User: The target is a DUF86 domain-containing protein: MRDNKLYLKDILDAMSAIERFVEGVDFENFKNNDEKSSAVIKKFEIIGEAAKNIPEDIRQMYPDVPWKEMSMFRDKLVHFYFGMKYEIIWATIKDVIPQLKPVIRKILDDLEAGK

The starting nanobody, numbered sequentially, is: QVQLVESGGGLVQAGGSLRLSCAVSGRTFSSLSMGWFRQAPGKEREFVAGINSRGGSTYVADSAKGRFTISRDNAKNSVYLQMDSLKPEDTALYYCAAGEFSSRFVLPLEIWFDYWGQGTQVTVSS

Predicted starting complex, target first:
């Protein structure tokens, strides 16, 4: 019970960190900055590990969240061409994180309120 | 054992239009998200357009936005790419792809597609 909230907080913290890491950064600077891109990739690993620990009953209550894909994202990138993985990561940062983060926040708020 | 068969490629003049089709068998089509990718000779395969399962959200690459439209027909187990205002740089082998993801938060990008067609050639002459 308490561990579920911790994993959700870990996901949210990692998403917030990703947003901070790329604040004011365009794709070319992201791709060419090994320190920044490595830090973002590490945060996606943390998201994936936390998602793996979300219990099945929580996953079934919120089936719109891509729990499986969140847990697989880092592993899916390992087989892509150098450079190609950065386009995939960047698209995820720009088009997924802003939309998914509020949904994860709502789940955490629901669990804290309706416990 | 998903089979994807592209058709509708060919030679077309710049400024013209072409409609690609992809017929899908071997799996329940309505549960598949579909995508179109293209590869020009000597270049990396690139995303063109995607559509999530059951006629969900669509996603179009910047290079094709406003010119290409993806759609699906679950009754015909088919996905389509309408290509308008074609340019010589659109010349490529176009691939249909399928993946078993459904969430609108999963972008229809190459990493999520497990099944691929053989491709259909599109050649745009100037």
């Amino acid at each position: 019970m308490r561990d579920n909230k911790l994993y959700l907080k870990d996901i949210l913290d990692a998403m917030s960190a990703i947003e901070r890491f790329v604040e004011g950064v365009d794709f070319e600077n992201f791709k060419n900055n090994d320190e920044k891109s490595s830090a973002v990739i590490k945060k996606f690993e943390i998201i994936g590990e936390a998602a793996k620990n979300i219990p099945e009953d929580i996953r079934q209550m919120y089936p719109d969240v891509p729990w499986k894909e969140m847990s697989m994202f880092r592993d899916k990138l390992v087989h892509f061409y150098f450079g190609m993985k950065y386009e995939i990561i960047w698209a995820t940062i720009k088009d997924v994180i802003p939309q998914l983060k509020p949904v994860i926040r709502k789940i955490l708020d629901d669990l804290e309120a309706g416990k | 054992q998903v089979q994807l068969v592209e058709s509708g490629g060919g030679l077309v003049q710049a400024g013209g239009s072409l409609r690609l089709s992809c017929a899908v068998s071997g799996r329940t089509f309505s549960s598949l998200s579909m995508g179109w990718f293209r590869q020009a000779p000597g270049k990396e395969r690139e995303f063109v357009a995607g559509i999530n399962s059951r006629g969900g959200s669509t996603y179009v690459a910047d290079s094709a936005k406003g010119r290409f439209t993806i759609s699906r027909d679950n009754a015909k187990n088919s996905v389509y790419l309408q290509m308008d205002s074609l340019k010589p740089e659109d010349t490529a082998l176009y691939y249909c792809a399928a993946g078993e993801f459904s969430s609108r938060f999963v972008l229809p990008l190459e990493i999520w597609f497990d099944y691929w067609g053989q491709g259909t050639q599109v050649t745009v002459s100037s």

Advisor: All structures and binding outcomes here are computed predictions, not measurements.

User: Is the S103G, F105M design predicted to bind worse than the starting one?

Advisor: No, better. Both sit in CDR3. G103 gives up serine's hydrogen bond to the target's D64 backbone, while M105 bonds to D64 backbone to backbone and keeps phenylalanine's packing on P66, Q99 and L100. The binder shifts, bringing its Y59 onto Q99 and S102 onto K68, perhaps helped by the more flexible residues. This becomes the parent sequence.

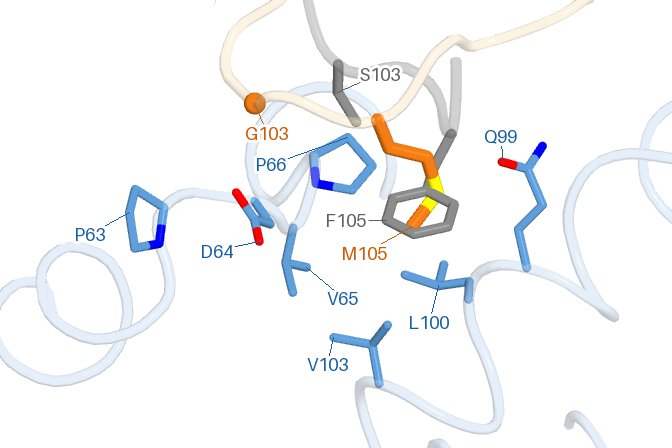
S103G and F105M near target D64, P66, Q99 and L100, with old side chains gray, new ones orange and target residues blue. Each close-up shows one of several predicted models, with close polar atoms joined by dashes; the text goes by what most predictions agree on, which may be fewer bonds.

User: With S102M and R104P, would you expect a stronger or weaker binder?

Advisor: Much weaker, with no reliable pose predicted. In the parent, S102 hydrogen-bonds to target E69, and R104 bonds to the P63 and D64 backbone and forms a salt bridge with D64. Methionine lacks the hydroxyl and proline the backbone NH, so either could undo these links.

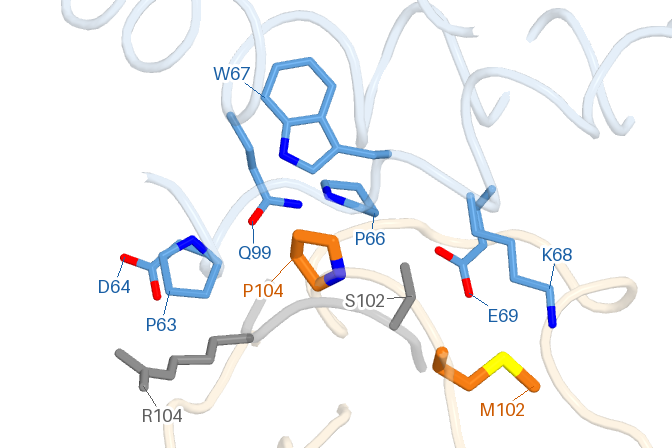
S102M and R104P overlaid on the parent's pose, near target D64, K68 and E69.

User: Are G103D and L107K predicted to strengthen or weaken binding?

Advisor: To weaken it greatly; the model cannot place the binder with confidence. Aspartate may crowd the target's P63–P66 loop, which G103 only grazes, while lysine puts a charge where L107 rests on P66 and E69.

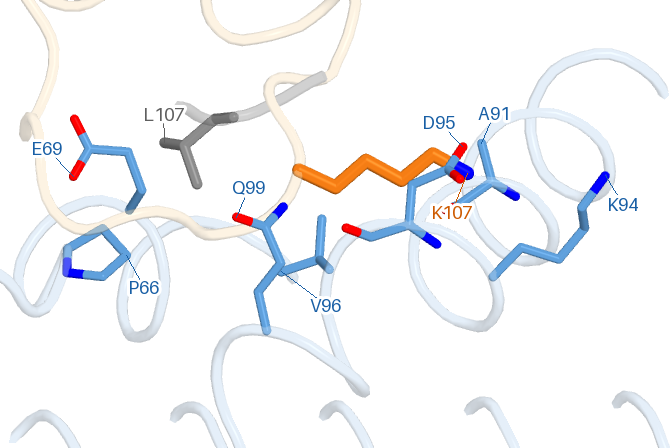
L107K overlaid on the parent's pose, near target P66, E69 and V96.

User: How would binding shift with R104L and L107S?

Advisor: It would likely weaken sharply. L104 keeps a backbone bond to target D64 but loses the salt bridge and the bond to P63. S107, probably too small and polar to replace leucine, no longer holds against P66 and E69.

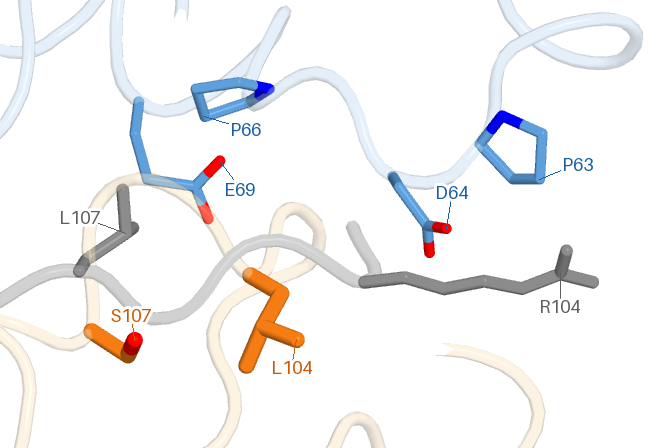
R104L and L107S beside target P63, D64, P66 and E69.

User: Should I expect G103S and R104W to boost binding?

Advisor: No, expect a steep decline, with no dependable pose. Serine returns to 103, and a bulky ring replaces the arginine paired with target D64. Together they may fit poorly against that loop.

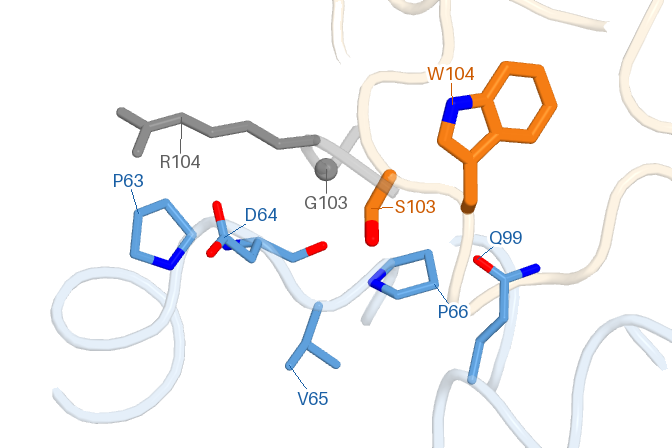
G103S and R104W overlaid on the parent's pose, near target P63, D64 and P66.

User: Do S102H and L107I favour or disfavour binding?

Advisor: They strongly disfavour it in the prediction. H102 still hydrogen-bonds to target E69, and I107 still touches P66 and E69, so their own contacts explain little. Nearby, the backbone bonds from binder R104 to P63 and M105 to D64 disappear, suggesting that CDR3 sits differently.

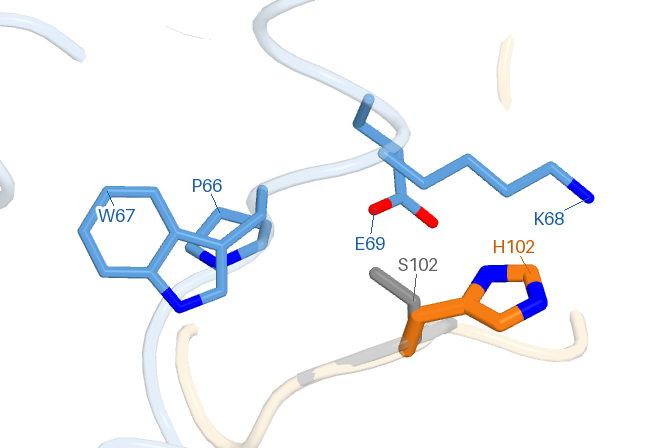
S102H beside target K68 and E69.

User: Is the Y59F, I111M design predicted to bind worse than the parent sequence?

Advisor: Yes, worse. In CDR2, F59 lies on target Q99 as tyrosine does. In CDR3, M111 keeps isoleucine's contacts with F73, F80 and I88 and adds K76, L77 and Y81. That wider reach does not pay off, possibly because the same backbone bonds from R104 and M105 are lost.

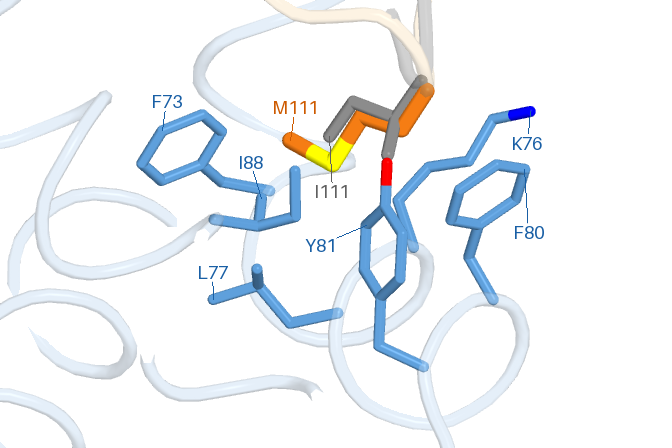
I111M among target F73, K76, L77, F80, Y81 and I88.

User: Would you expect F101L, R104N, L107F and I111F to make a stronger or weaker binder?

Advisor: A far weaker one. L101 gains packing on target E69 and F107 on V96, but N104 loses arginine's salt bridge to D64 and its bond to P63. F111 leaves F73 and F80, touching K76 and I88, so a rigid ring may suit this patch poorly. The blame cannot be assigned to one mutation.

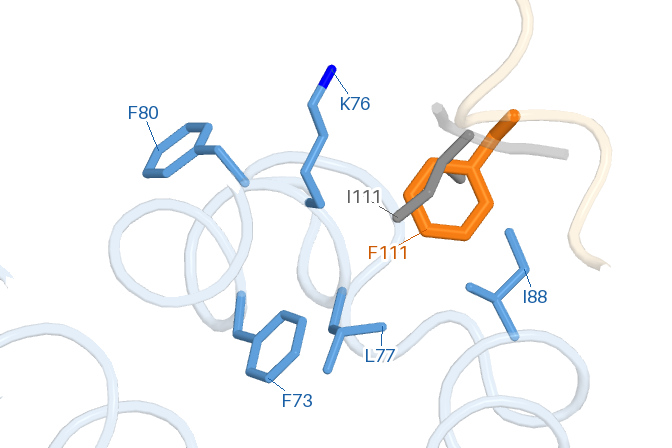
I111F near target F73, K76, F80 and I88.

User: Are R104N, V106D, P108N and W112F predicted to strengthen or weaken binding?

Advisor: To weaken it severely, leaving no credible pose. In the parent, W112 spans target E69, M72, F73 and K76, which a smaller ring may cover less well. N108 removes the rigid proline lying on D95 and V96, D106 adds a charge near Q99, and N104 drops arginine's charge.

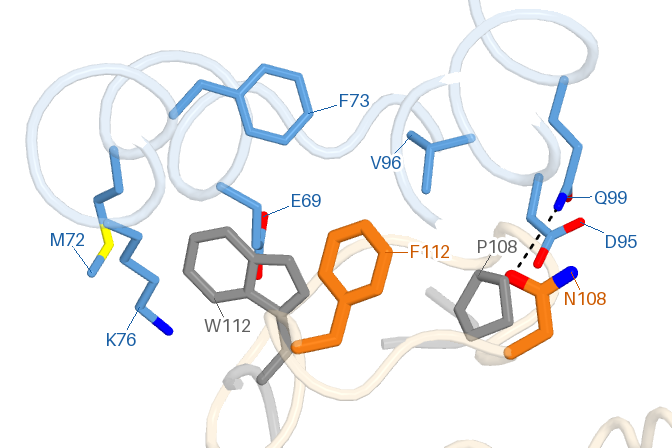
W112F and P108N near target M72, F73, K76, D95 and V96.

User: How would binding shift with S102Y, G103V, V106T and I111F?

Advisor: It would likely fall a long way, and the pose is uncertain. Tyrosine and valine add bulk where small residues face the target's P63–E69 stretch, and phenylalanine again replaces the isoleucine on F73, F80 and I88. Crowding is plausible; T106 alters a residue that only brushes Q99.

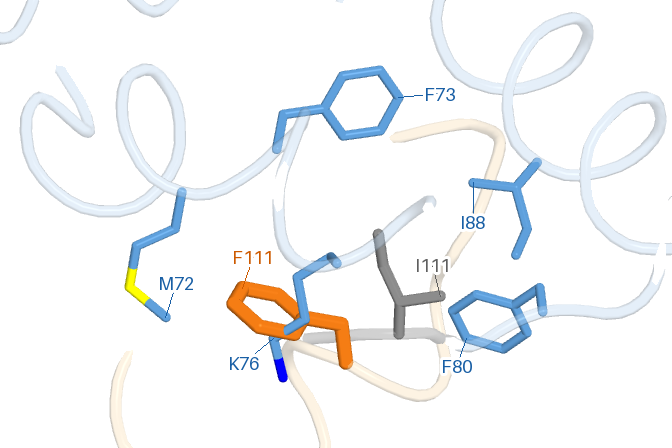
I111F overlaid on the parent's pose, near target F73, F80 and I88.

User: Should I expect R104D and L109V to boost binding?

Advisor: Yes, a boost is likely. The smaller V109 trades target T92 and V96 for I88 while staying on A91, and binder Y59 gains a hydrogen bond to D95. D104 keeps the backbone bond to D64 but replaces a salt bridge with neighbouring like charges, and M105 loses its bond to D64. A better fit along the I88–D95 helix may outweigh those costs. This is the new parent sequence.

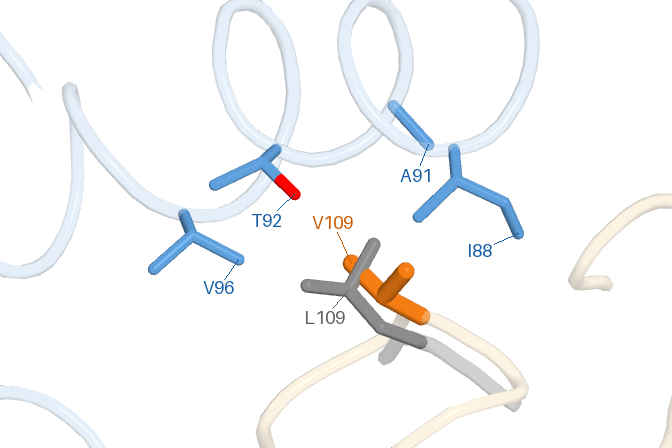
L109V beside target I88, A91, T92 and V96.

User: Do Y59D and P108T favour or disfavour binding?

Advisor: They are predicted to disfavour it heavily. D59 loses tyrosine's hold on target D95 and Q99, probably being too short and repelled by D95. T108 hydrogen-bonds to D95 where proline simply rests on it, but the binder shifts and its L107 leaves P66.

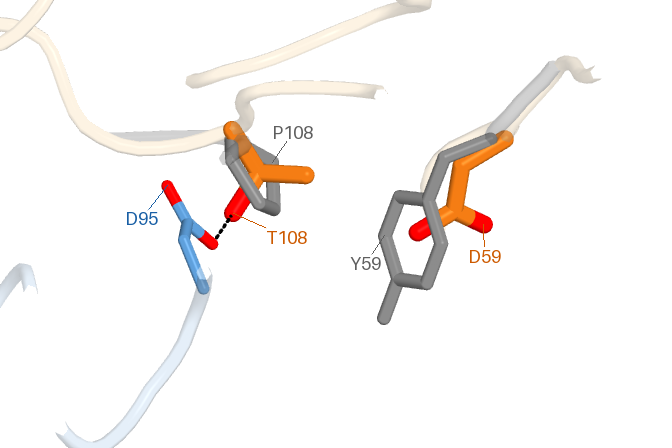
P108T and Y59D with target D95, the old binder overlaid on the new pose.

User: Is the G103T, L107F design predicted to bind worse than its parent?

Advisor: Yes, worse. T103 presses on target D64, V65 and P66, which glycine only skims, and F107 adds V96 to leucine's contacts. However, binder D104 loses its backbone bond and packing with D64, so the added bulk may displace it.

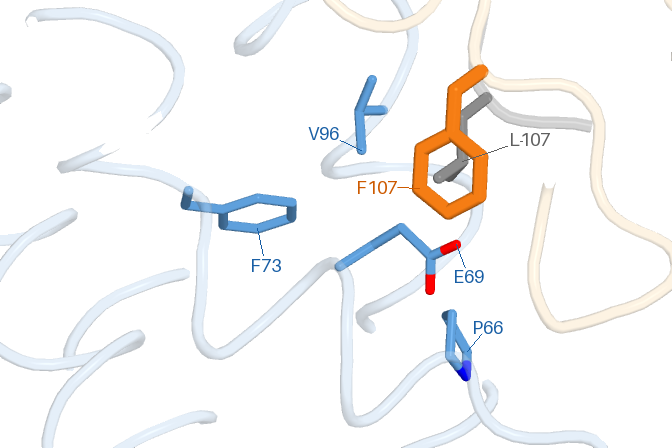
L107F beside target P66, E69 and V96.

User: With Y59F, L107F, E110Y and W112E, would you expect stronger or weaker binding?

Advisor: Much weaker, with no trustworthy pose. F59 lacks a hydroxyl to offer target D95, and E112 replaces the large ring over M72 and F73 with an acid near E69. Both are plausible causes, though F107 also adds bulk by P66. E110 has no stable contact to lose.

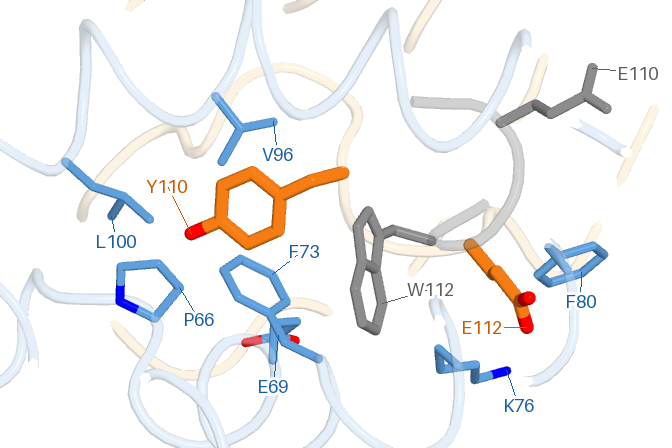
W112E and E110Y overlaid on the parent's pose, near target E69, F73, K76 and F80.

User: Are E100K and V109S predicted to strengthen or weaken binding?

Advisor: To weaken it considerably. Binder residue 100 hardly meets target E69 with either charge. S109 gives up valine's packing on I88 and A91 and only brushes T92 and V96, making lost hydrophobic contact the more evident explanation.

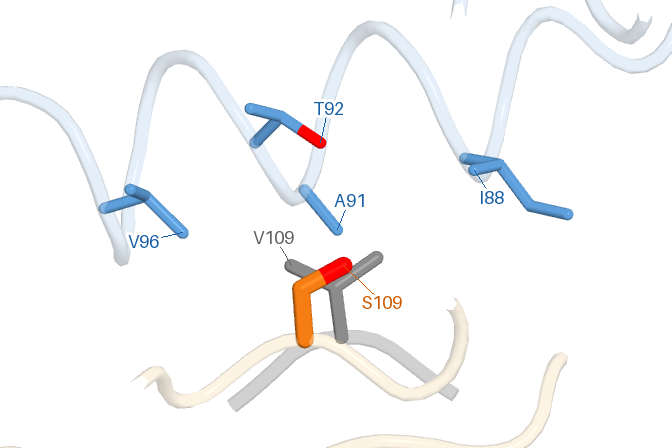
V109S near target I88, A91, T92 and V96.

User: How would binding shift with S33T, N52S, S57R and F101L?

Advisor: It would probably strengthen. In CDR2, R57 forms a salt bridge with target D64 that serine cannot make, and the binder's R54 joins it. L101 settles against E69, which phenylalanine hardly reaches. Positions 33, in CDR1, and 52 make no lasting contact before or after. The charge pairing may help, though no mutation is isolated. All four enter the parent sequence.

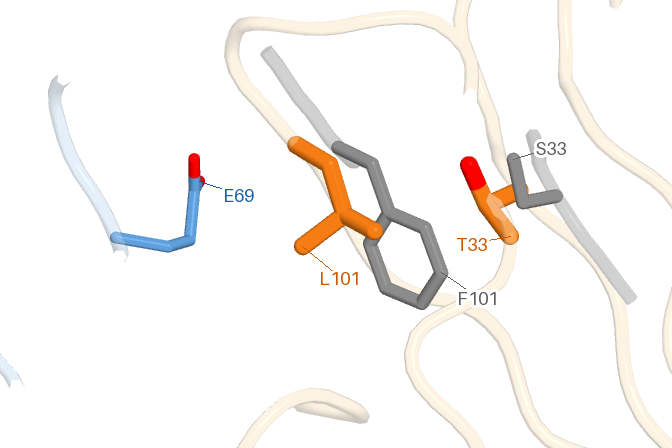
F101L and S33T, shown with target E69.

User: Should I expect S102P and D104E to boost binding?

Advisor: No, expect a large decline. P102 lies on target D64, V65 and P66, losing serine's hydrogen bonds to K68 and E69; proline has neither a hydroxyl nor a backbone NH to donate. E104 also loses aspartate's backbone bond to D64.

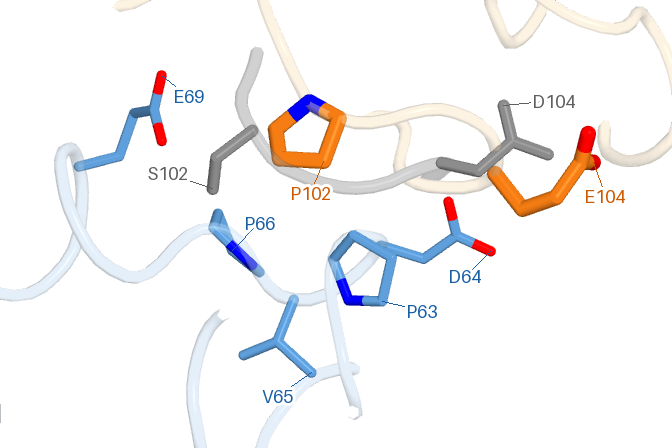
S102P and D104E near target D64, P66 and E69, the old binder overlaid on the new pose.

User: Which design is best overall?

Advisor: The one carrying S33T, N52S, S57R, F101L, S103G, R104D, F105M and L109V. It has a confidently modelled interface and is predicted to bind far better than the start: QVQLVESGGGLVQAGGSLRLSCAVSGRTFSSLTMGWFRQAPGKEREFVAGISSRGGRTYVADSAKGRFTISRDNAKNSVYLQMDSLKPEDTALYYCAAGELSGDMVLPVEIWFDYWGQGTQVTVSS

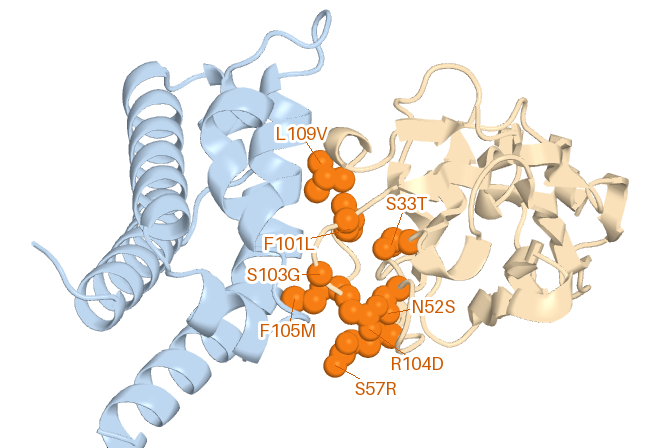
The whole final complex, with the target pale blue, the binder pale orange and side chains that differ from the start as orange spheres.

User: What does this target want from a binder?

Advisor: The predictions favour a CDR3 that follows the target's P63–E69 stretch closely: a small hydrogen-bonding serine at 102, glycine at 103, and a backbone bond from 104 to D64. Nonpolar side chains cover the rest, with L101 on E69, M105 and L107 around P66, P108 on D95, V109 and I111 on I88, and the broad W112 over M72 and F73. From CDR2, they favour arginines at 54 and 57 for D64 and tyrosine at 59 for D95 and Q99.

They disfavour bulk at 102 and 103, proline at 102 or 104, polar replacements at 107 to 109, and shrinking W112. These preferences are inferred from combined mutations, and extra contacts alone do not ensure better predicted binding.